User: The target is a bacterial VOC domain-containing protein.

Target sequence: MEREETERVNITRINHAAVNVLGKVEEAHDFYTKLLGLPQVPIQLPGQPPVMESDIGFWVEQHGVQLHVIGREPMGGTPDPTQTHVSWYVEDIDEVTRKLEAQNIESRVMGEGQARIIWVLDPAGNIVEFQQDPEC

Starting minibinder: QRRRRRRRRFTRREIFEIQRQLYNFFFYYMPPDGSDAAGMTEEDVQNLVDFLKQYGDAVDSDDLEDIAQDYLETGDPEQFMQDLSRALFQ

This is the structural model for those sequences.
Amino acid sequence: MEREETERVNITRINHAAVNVLGKVEEAHDFYTKLLGLPQVPIQLPGQPPVMESDIGFWVEQHGVQLHVIGREPMGGTPDPTQTHVSWYVEDIDEVTRKLEAQNIESRVMGEGQARIIWVLDPAGNIVEFQQDPEC
Amino acid sequence: QRRRRRRRRFTRREIFEIQRQLYNFFFYYMPPDGSDAAGMTEEDVQNLVDFLKQYGDAVDSDDLEDIAQDYLETGDPEQFMQDLSRALFQ
């Protein structure tokens, strides 16, 4: 049998990528919005109007995929979600938990239920984030 | 308060949107590990609480204010986020 599975395990689409540029937010802004020409989009924070200008960073978006440019000191811990990472939407976040546990892969989790966010390290130590695809 | 016991449930869409916004808030305002710096100002906390109060038919606004006050007294952002998650999603 092939685990075909089934849809419960599949990556559905990329969610976003993030890079931490620390105190180089202005230089990074020139790099991403001018050299690379990526359109800037507002940061979505609760209780505030959308934020285009911020000392803490900025977002750019091309073809429905965002890059989050982070301009802060690392939060710490392992994995550290404030460091450079790629985020994936998954069809079933509970299956991700089961697979990670079955393979003894340590994870960091924020939140509860289907809206929780999971971070792991890949075998080379890069940070990978999973979120439940809200379309599923 | 009577509203506490008859709250509607959040829709699935609301849960994901709220959690995404809370993640962004936590992500941008958590202080570095081992830092004495307050991660969130009083204004930041109040802005978040005001945002959540728009869901006052699903979450008890008095609970949100209590959680905000506890954070302003303790400065513990992880406890704040845990308390919010509990109040929102029970």

All structures and binding outcomes here are computed rather than measured.

Determine whether predicted binding rises after R20I/Y28D.

Advisor: No, it falls sharply, and the candidate cannot be placed reliably on the target. In the parent, binder Arg20 hydrogen-bonds to target Tyr89, while binder Tyr28 rests against target Ile43 and Ile56 and hydrogen-bonds to Trp59. Isoleucine's side chain cannot hydrogen-bond, and aspartate brings charge to a greasy patch, so either change could be responsible.

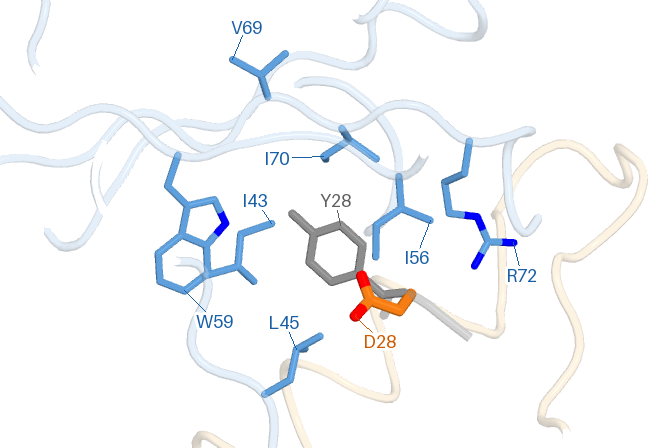
Y28D, overlaid on the parent's pose near target Ile43, Ile56 and Trp59, with the old side chain gray, the new one orange and target residues blue. Only one of the repeated predictions is pictured each time, with dashes for its possible hydrogen bonds; a bond that most other predictions lack is treated as absent in the text.

User: Does Y23W/L48V/F51M weaken or strengthen predicted binding?

Advisor: It weakens it, leaving the binding mode uncertain. Binder Tyr23 lies against target Met110, Ile117 and Trp119 and hydrogen-bonds to Glu129; tryptophan is bulkier and lacks the hydroxyl. Binder Leu48 and Phe51 both cover target Pro46, which the replacements may do less well.

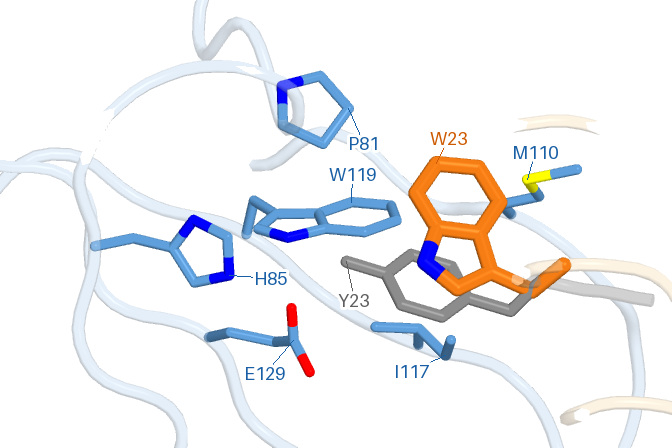
Y23W among target Met110, Ile117, Trp119 and Glu129.

User: What is the expected binding outcome of Q19L/Q21F?

Advisor: Probably greatly diminished binding, with no dependable pose. Binder Gln19 meets target Ala115, and binder Gln21 meets target Pro46. Branched leucine or rigid phenylalanine may fit poorly there, but the contacts do not settle it.

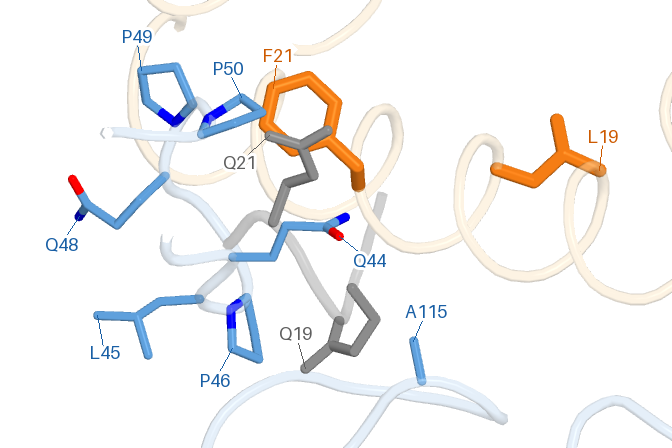
Q21F and Q19L with target Pro46 and Ala115.

User: Is predicted binding lost with N24Y/M30E/F51E?

Advisor: Yes, it declines steeply, and no convincing complex emerges. Binder Asn24 sits against target Trp59 and hydrogen-bonds to the Gln44 backbone, where tyrosine may be too large. The glutamates replace nonpolar contacts, from binder Met30 to target Met75 and from binder Phe51 to target Pro46 and Gly47. Any of these could hurt.

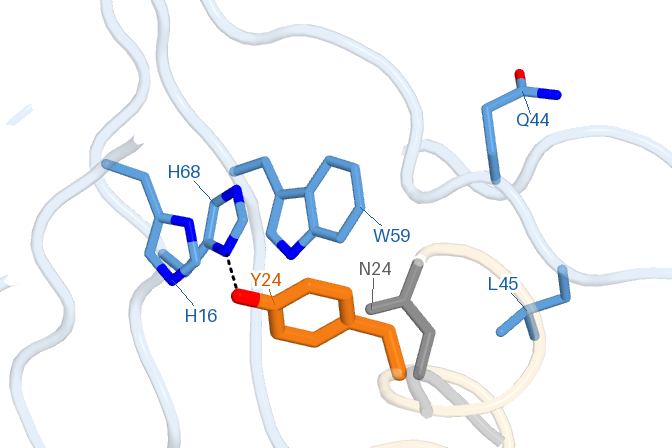
N24Y near target Gln44 and Trp59.

User: Determine whether predicted binding rises after F16L/Y23R/S85R.

Advisor: No, it drops a long way, and the docking is unreliable. Binder Phe16 spans target Gln114, Ala115, Gln132 and Pro134, a surface leucine may cover less fully. Arginine at binder position 23 could pair with target Glu129, but gives up the ring that suits the hydrophobic neighbors. Binder Ser85 only grazes target Glu112.

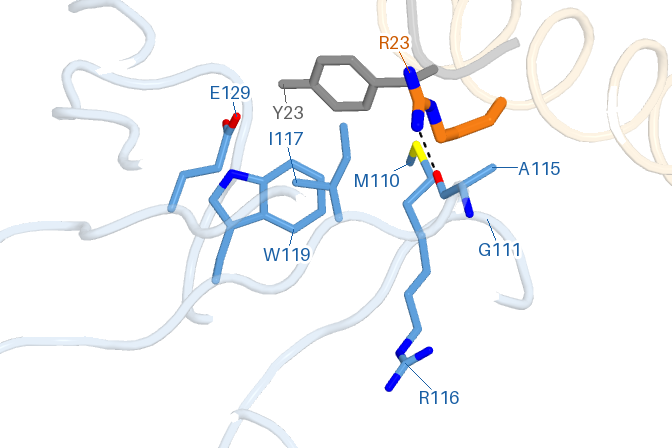
Y23R near target Met110, Ile117, Trp119 and Glu129.

User: Does Y28N/Y29D/F51L weaken or strengthen predicted binding?

Advisor: It weakens it greatly, without a trustworthy pose. The binder loses Tyr28 from the target's isoleucine patch, Tyr29 with its hydrogen bond to target Gln48, and Phe51 from target Pro46. Both small polar replacements of Tyr28 accompany large losses, suggesting its ring matters, though neither is tested alone.

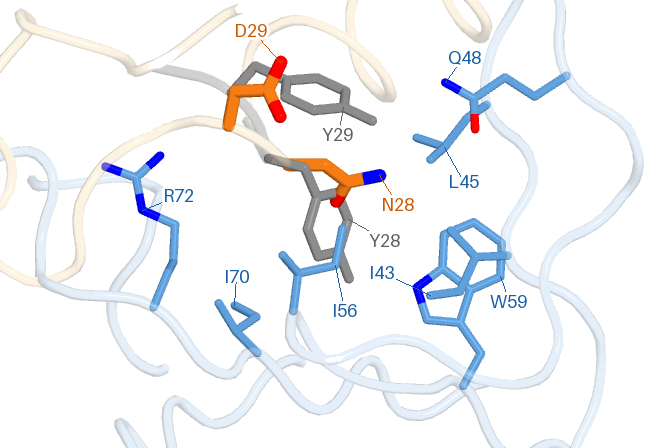
Y28N and Y29D overlaid on the parent's pose, near target Ile43, Gln48, Ile56 and Trp59.

User: What is the expected binding outcome of Q19H/Q21M?

Advisor: Probably improved binding, and this candidate becomes the parent. Binder His19 keeps the contact with target Ala115, while binder Met21 extends from target Pro46 to Gln44 and Leu45. Flexible methionine may follow this loop better than phenylalanine and offer more nonpolar surface than glutamine, though His19 may contribute too. Binder Tyr28 gains contacts with target Val69 and Ile70, while binder Tyr23 loses those with target Trp119 and Glu129.

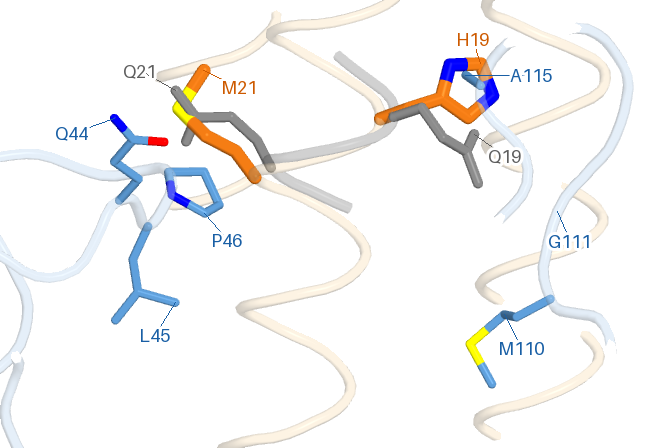
Q21M and Q19H with target Gln44, Leu45, Pro46 and Ala115.

User: Is predicted binding lost with F26Y/Y29M/S85F?

Advisor: No, it improves, and these changes carry forward. Binder Phe85 reaches target Met110 and Gly111, where serine had no stable contact, so added hydrophobic coverage is a plausible reason. Binder Tyr26 retains the ring's contacts with target Met75 and Met110. Binder Met29 only brushes target Leu45 and Gln48, giving up tyrosine's contact with Ile56.

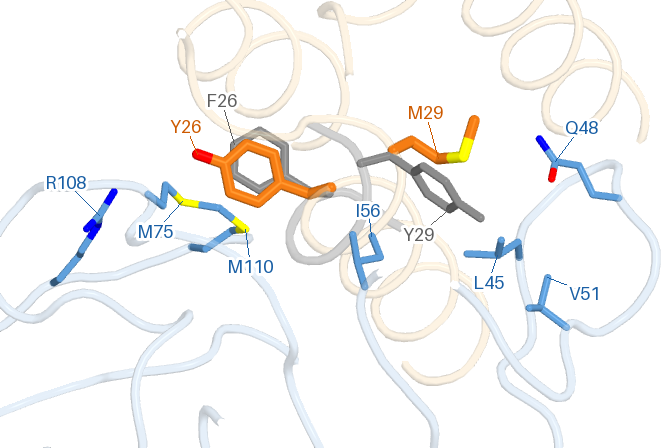
F26Y and Y29M with target Leu45, Gln48, Met75 and Met110.

User: Determine whether predicted binding rises after N24T/M30D.

Advisor: No, it falls. Binder Thr24 still meets target Trp59, but loses asparagine's contact with Ile43 and its hydrogen bond to the Gln44 backbone, perhaps through shorter reach. Binder Asp30 loses the backbone hydrogen bond to target Arg72 and hardly engages it, despite their opposite charges. Either loss could explain the decline.

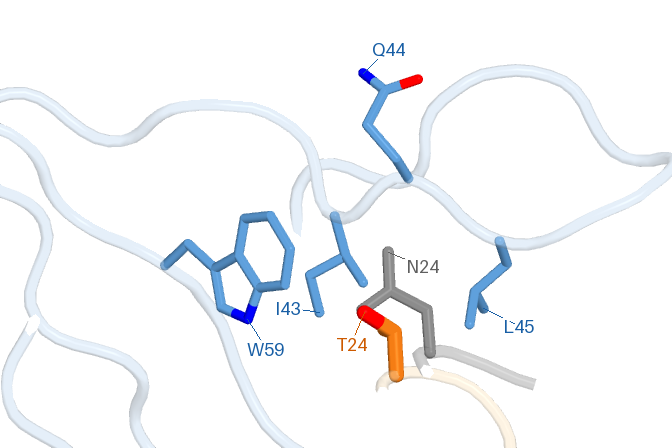
N24T near target Ile43, Gln44 and Trp59.

User: Does F27I/D33A weaken or strengthen predicted binding?

Advisor: It strengthens it greatly, making this the new parent. Binder Ile27 trades phenylalanine's contacts with target Met75 and Trp119 for Ile70, keeping Pro81, Thr82 and the backbone hydrogen bond to Arg72. Binder Tyr23 gains a hydrogen bond to target His85, and binder Tyr26 reaches target Pro81, so the smaller side chain may let the helix seat better. Neither Asp33 nor Ala33 of the binder holds a lasting contact, though removing that charge could also matter.

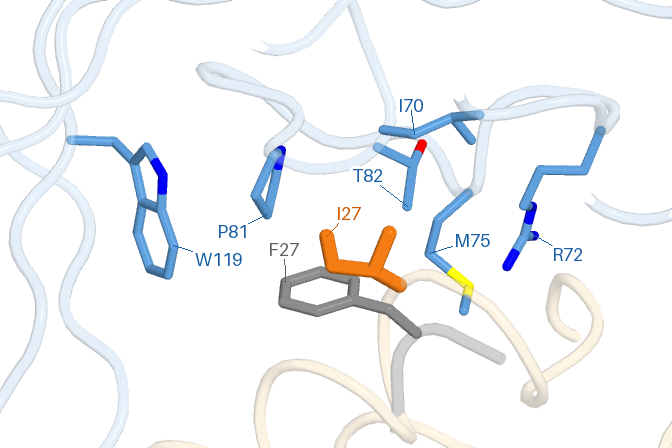
F27I among target Ile70, Arg72, Pro81 and Thr82.

User: What is the expected binding outcome of M30T/R86K?

Advisor: Probably unchanged binding, so the parent stays. Binder Thr30 keeps the hydrogen bond to target Arg72, which uses the backbone and needs no methionine, and also touches Met75. Binder Lys86 gives up only arginine's marginal contact with target Glu112.

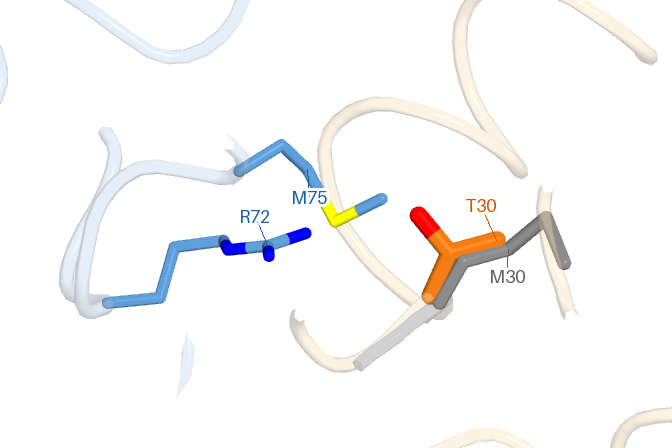
M30T beside target Arg72 and Met75.

User: Is predicted binding lost with I15F/R86K?

Advisor: No, it is about preserved, and the parent is kept. Binder Phe15 settles against target Gln114 and Ala115, where isoleucine only skims Ala115, and binder Lys86 meets target Glu112. However, binder Phe16 loses Gln114 and Ala115, so the neighboring rings may simply be trading the same surface.

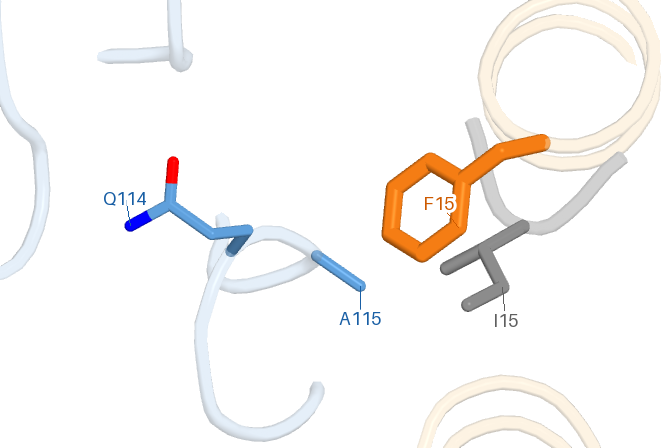
I15F beside target Gln114 and Ala115.

User: Determine whether predicted binding rises after F16T/P32L/R86K.

Advisor: No, it falls. Binder Thr16 retains only a faint touch on target Ala115 from phenylalanine's broad footprint. Binder Leu32 loses proline's contact with target Met75. Binder Lys86 makes no stable contact, but also appears in neutral candidates, so the other changes are likelier causes.

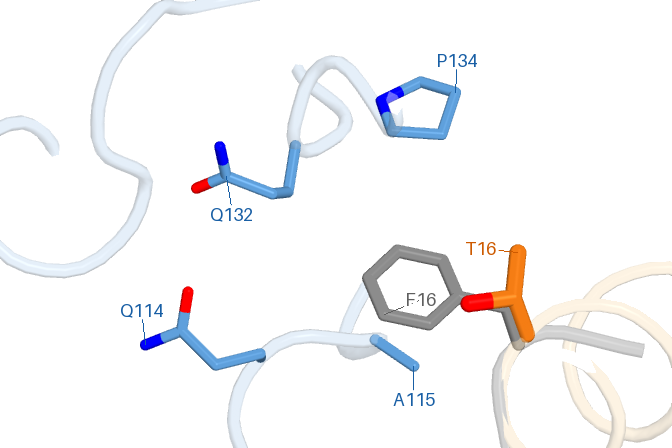
F16T near target Gln114, Ala115, Gln132 and Pro134.

User: Does F25W/P32Y/F85V weaken or strengthen predicted binding?

Advisor: It weakens it. Binder Trp25 meets target Pro46 as phenylalanine does, and binder Tyr32 adds target Arg72 and Glu73 to Met75. But binder Val85 no longer reaches target Met110 and Gly111, and the salt bridge from binder Glu78 to target Arg108 disappears. This fits a useful role for Phe85 without isolating it.

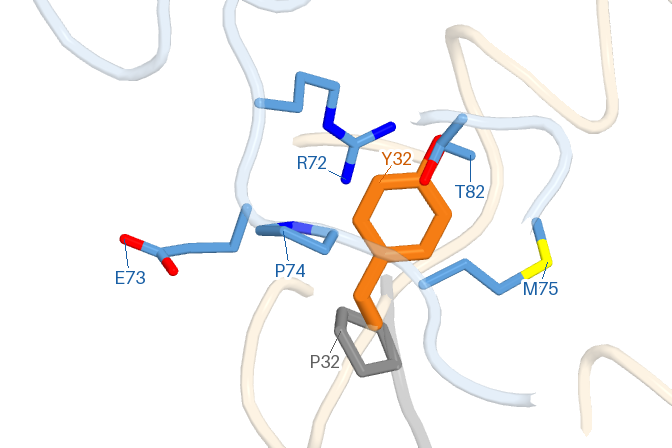
P32Y beside target Arg72, Glu73 and Met75.

User: What is the expected binding outcome of F16D/F51Y?

Advisor: Probably diminished binding. Binder Tyr51 preserves the contacts with target Pro46 and Gly47, whereas binder Asp16 merely grazes target Pro134, and binder Arg12 loses its hydrogen bond to target Gln114. Short, charged aspartate seems the likelier cause, since it cannot cover the ring's surface.

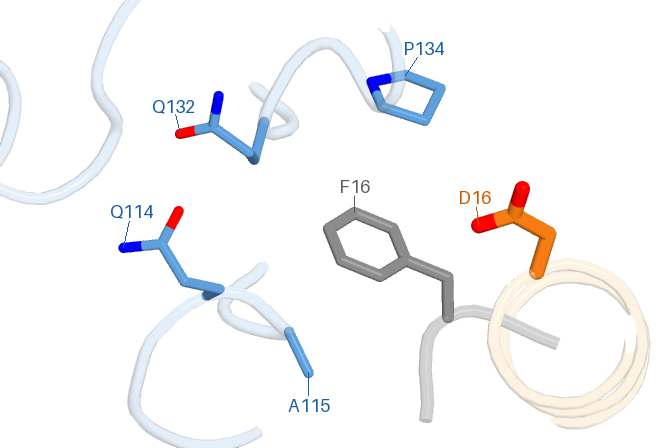
F16D near target Gln114, Ala115, Gln132 and Pro134.

User: Is predicted binding lost with F16N/P32F/P77V?

Advisor: Yes, it declines sharply. Binder Asn16 scarcely reaches target Pro134. Binder Phe32 shifts to target Arg72 and Glu73, and binder Val77 holds no contact, so target Met75 loses both prolines as partners. Weakening separate patches together may explain the size of the drop.

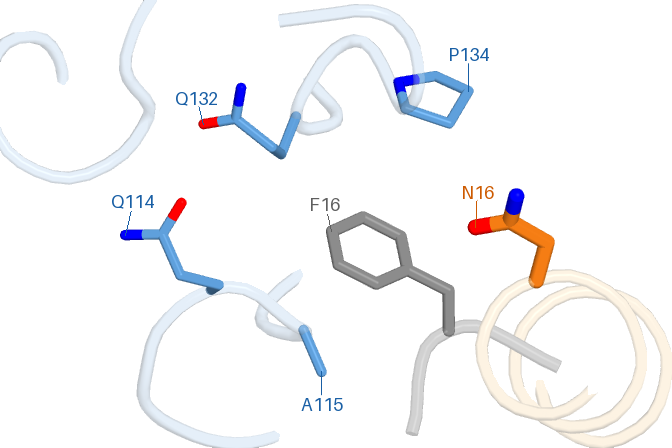
F16N near target Gln114, Ala115, Gln132 and Pro134.

User: Determine whether predicted binding rises after R12S/Y26F/M30L.

Advisor: No, it stays about flat, and the parent remains. Binder Ser12 drops arginine's hydrogen bonds to target Gln114, Pro134 and Cys136. Binder Phe26 loses the bond to target Arg108 but keeps the ring's contacts, and both it and binder Leu30 make backbone hydrogen bonds to target Arg72. The lost bonds seem dispensable, unless new contacts compensate.

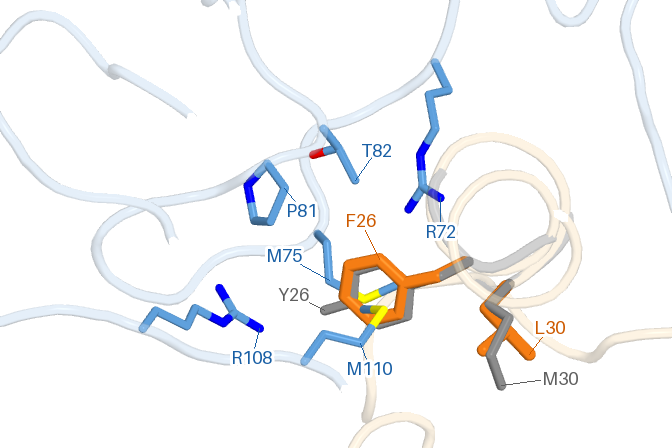
Y26F and M30L with target Arg72, Met75, Arg108 and Met110.

User: Does I15Y/F16Q weaken or strengthen predicted binding?

Advisor: Neither; it is roughly steady, and the changes are not kept. Binder Gln16 holds target Pro134, unlike the shorter threonine, aspartate and asparagine, while binder Tyr15 lightly touches target Gln114 and Ala115. Binder Arg12 gains a salt bridge to target Glu135. Reach or compensation may therefore substitute for Phe16's ring.

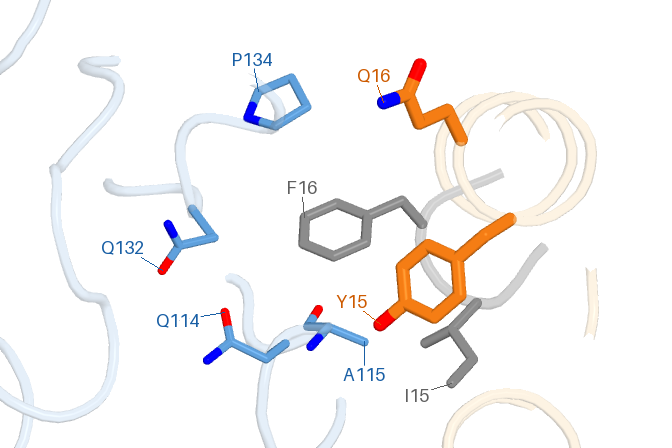
F16Q and I15Y with target Gln114, Ala115 and Pro134.

User: Which design is best overall, and what does this target want?

Advisor: The best carries Q19H/Q21M/F26Y/F27I/Y29M/D33A/S85F, with a confidently modelled interface and far better predicted binding than the start.

Final sequence: QRRRRRRRRFTRREIFEIHRMLYNFYIYMMPPAGSDAAGMTEEDVQNLVDFLKQYGDAVDSDDLEDIAQDYLETGDPEQFMQDLFRALFQ

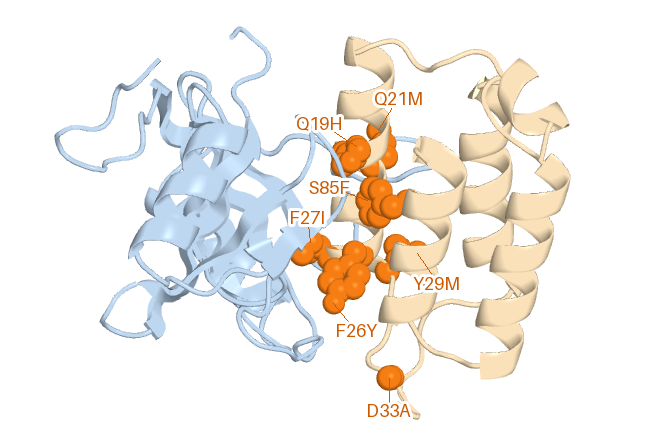
The final complex, with the target pale blue, the binder pale orange and side chains that differ from the start as orange spheres.

The predictions favor a largely hydrophobic face on the binder's second helix, though grouped changes leave individual preferences inferred. At its center, binder Tyr23 and Tyr28 combine rings with hydrogen bonds, the first at target Met110, Trp119 and Glu129, the second at target Ile43, Ile56 and Trp59. Between them, compact Ile27 suits target Ile70 and Pro81, an aromatic at binder position 26 covers target Met75, and binder Asn24 reaches the target's Gln44 backbone.

Around that center, the target's Pro46 loop favors flexible binder Met21 alongside Phe25, Leu48 and Phe51. Binder His19 suits target Ala115, binder Phe85 adds coverage of target Met110, and binder position 16 needs enough length to reach target Pro134. Binder position 30 tolerates methionine, threonine or leucine, with its backbone bonded to target Arg72.

On the binder, the predictions disfavor short polar residues at 16 and 28, acids at 30, and replacing Tyr23, Asn24 or the prolines at 32 and 77.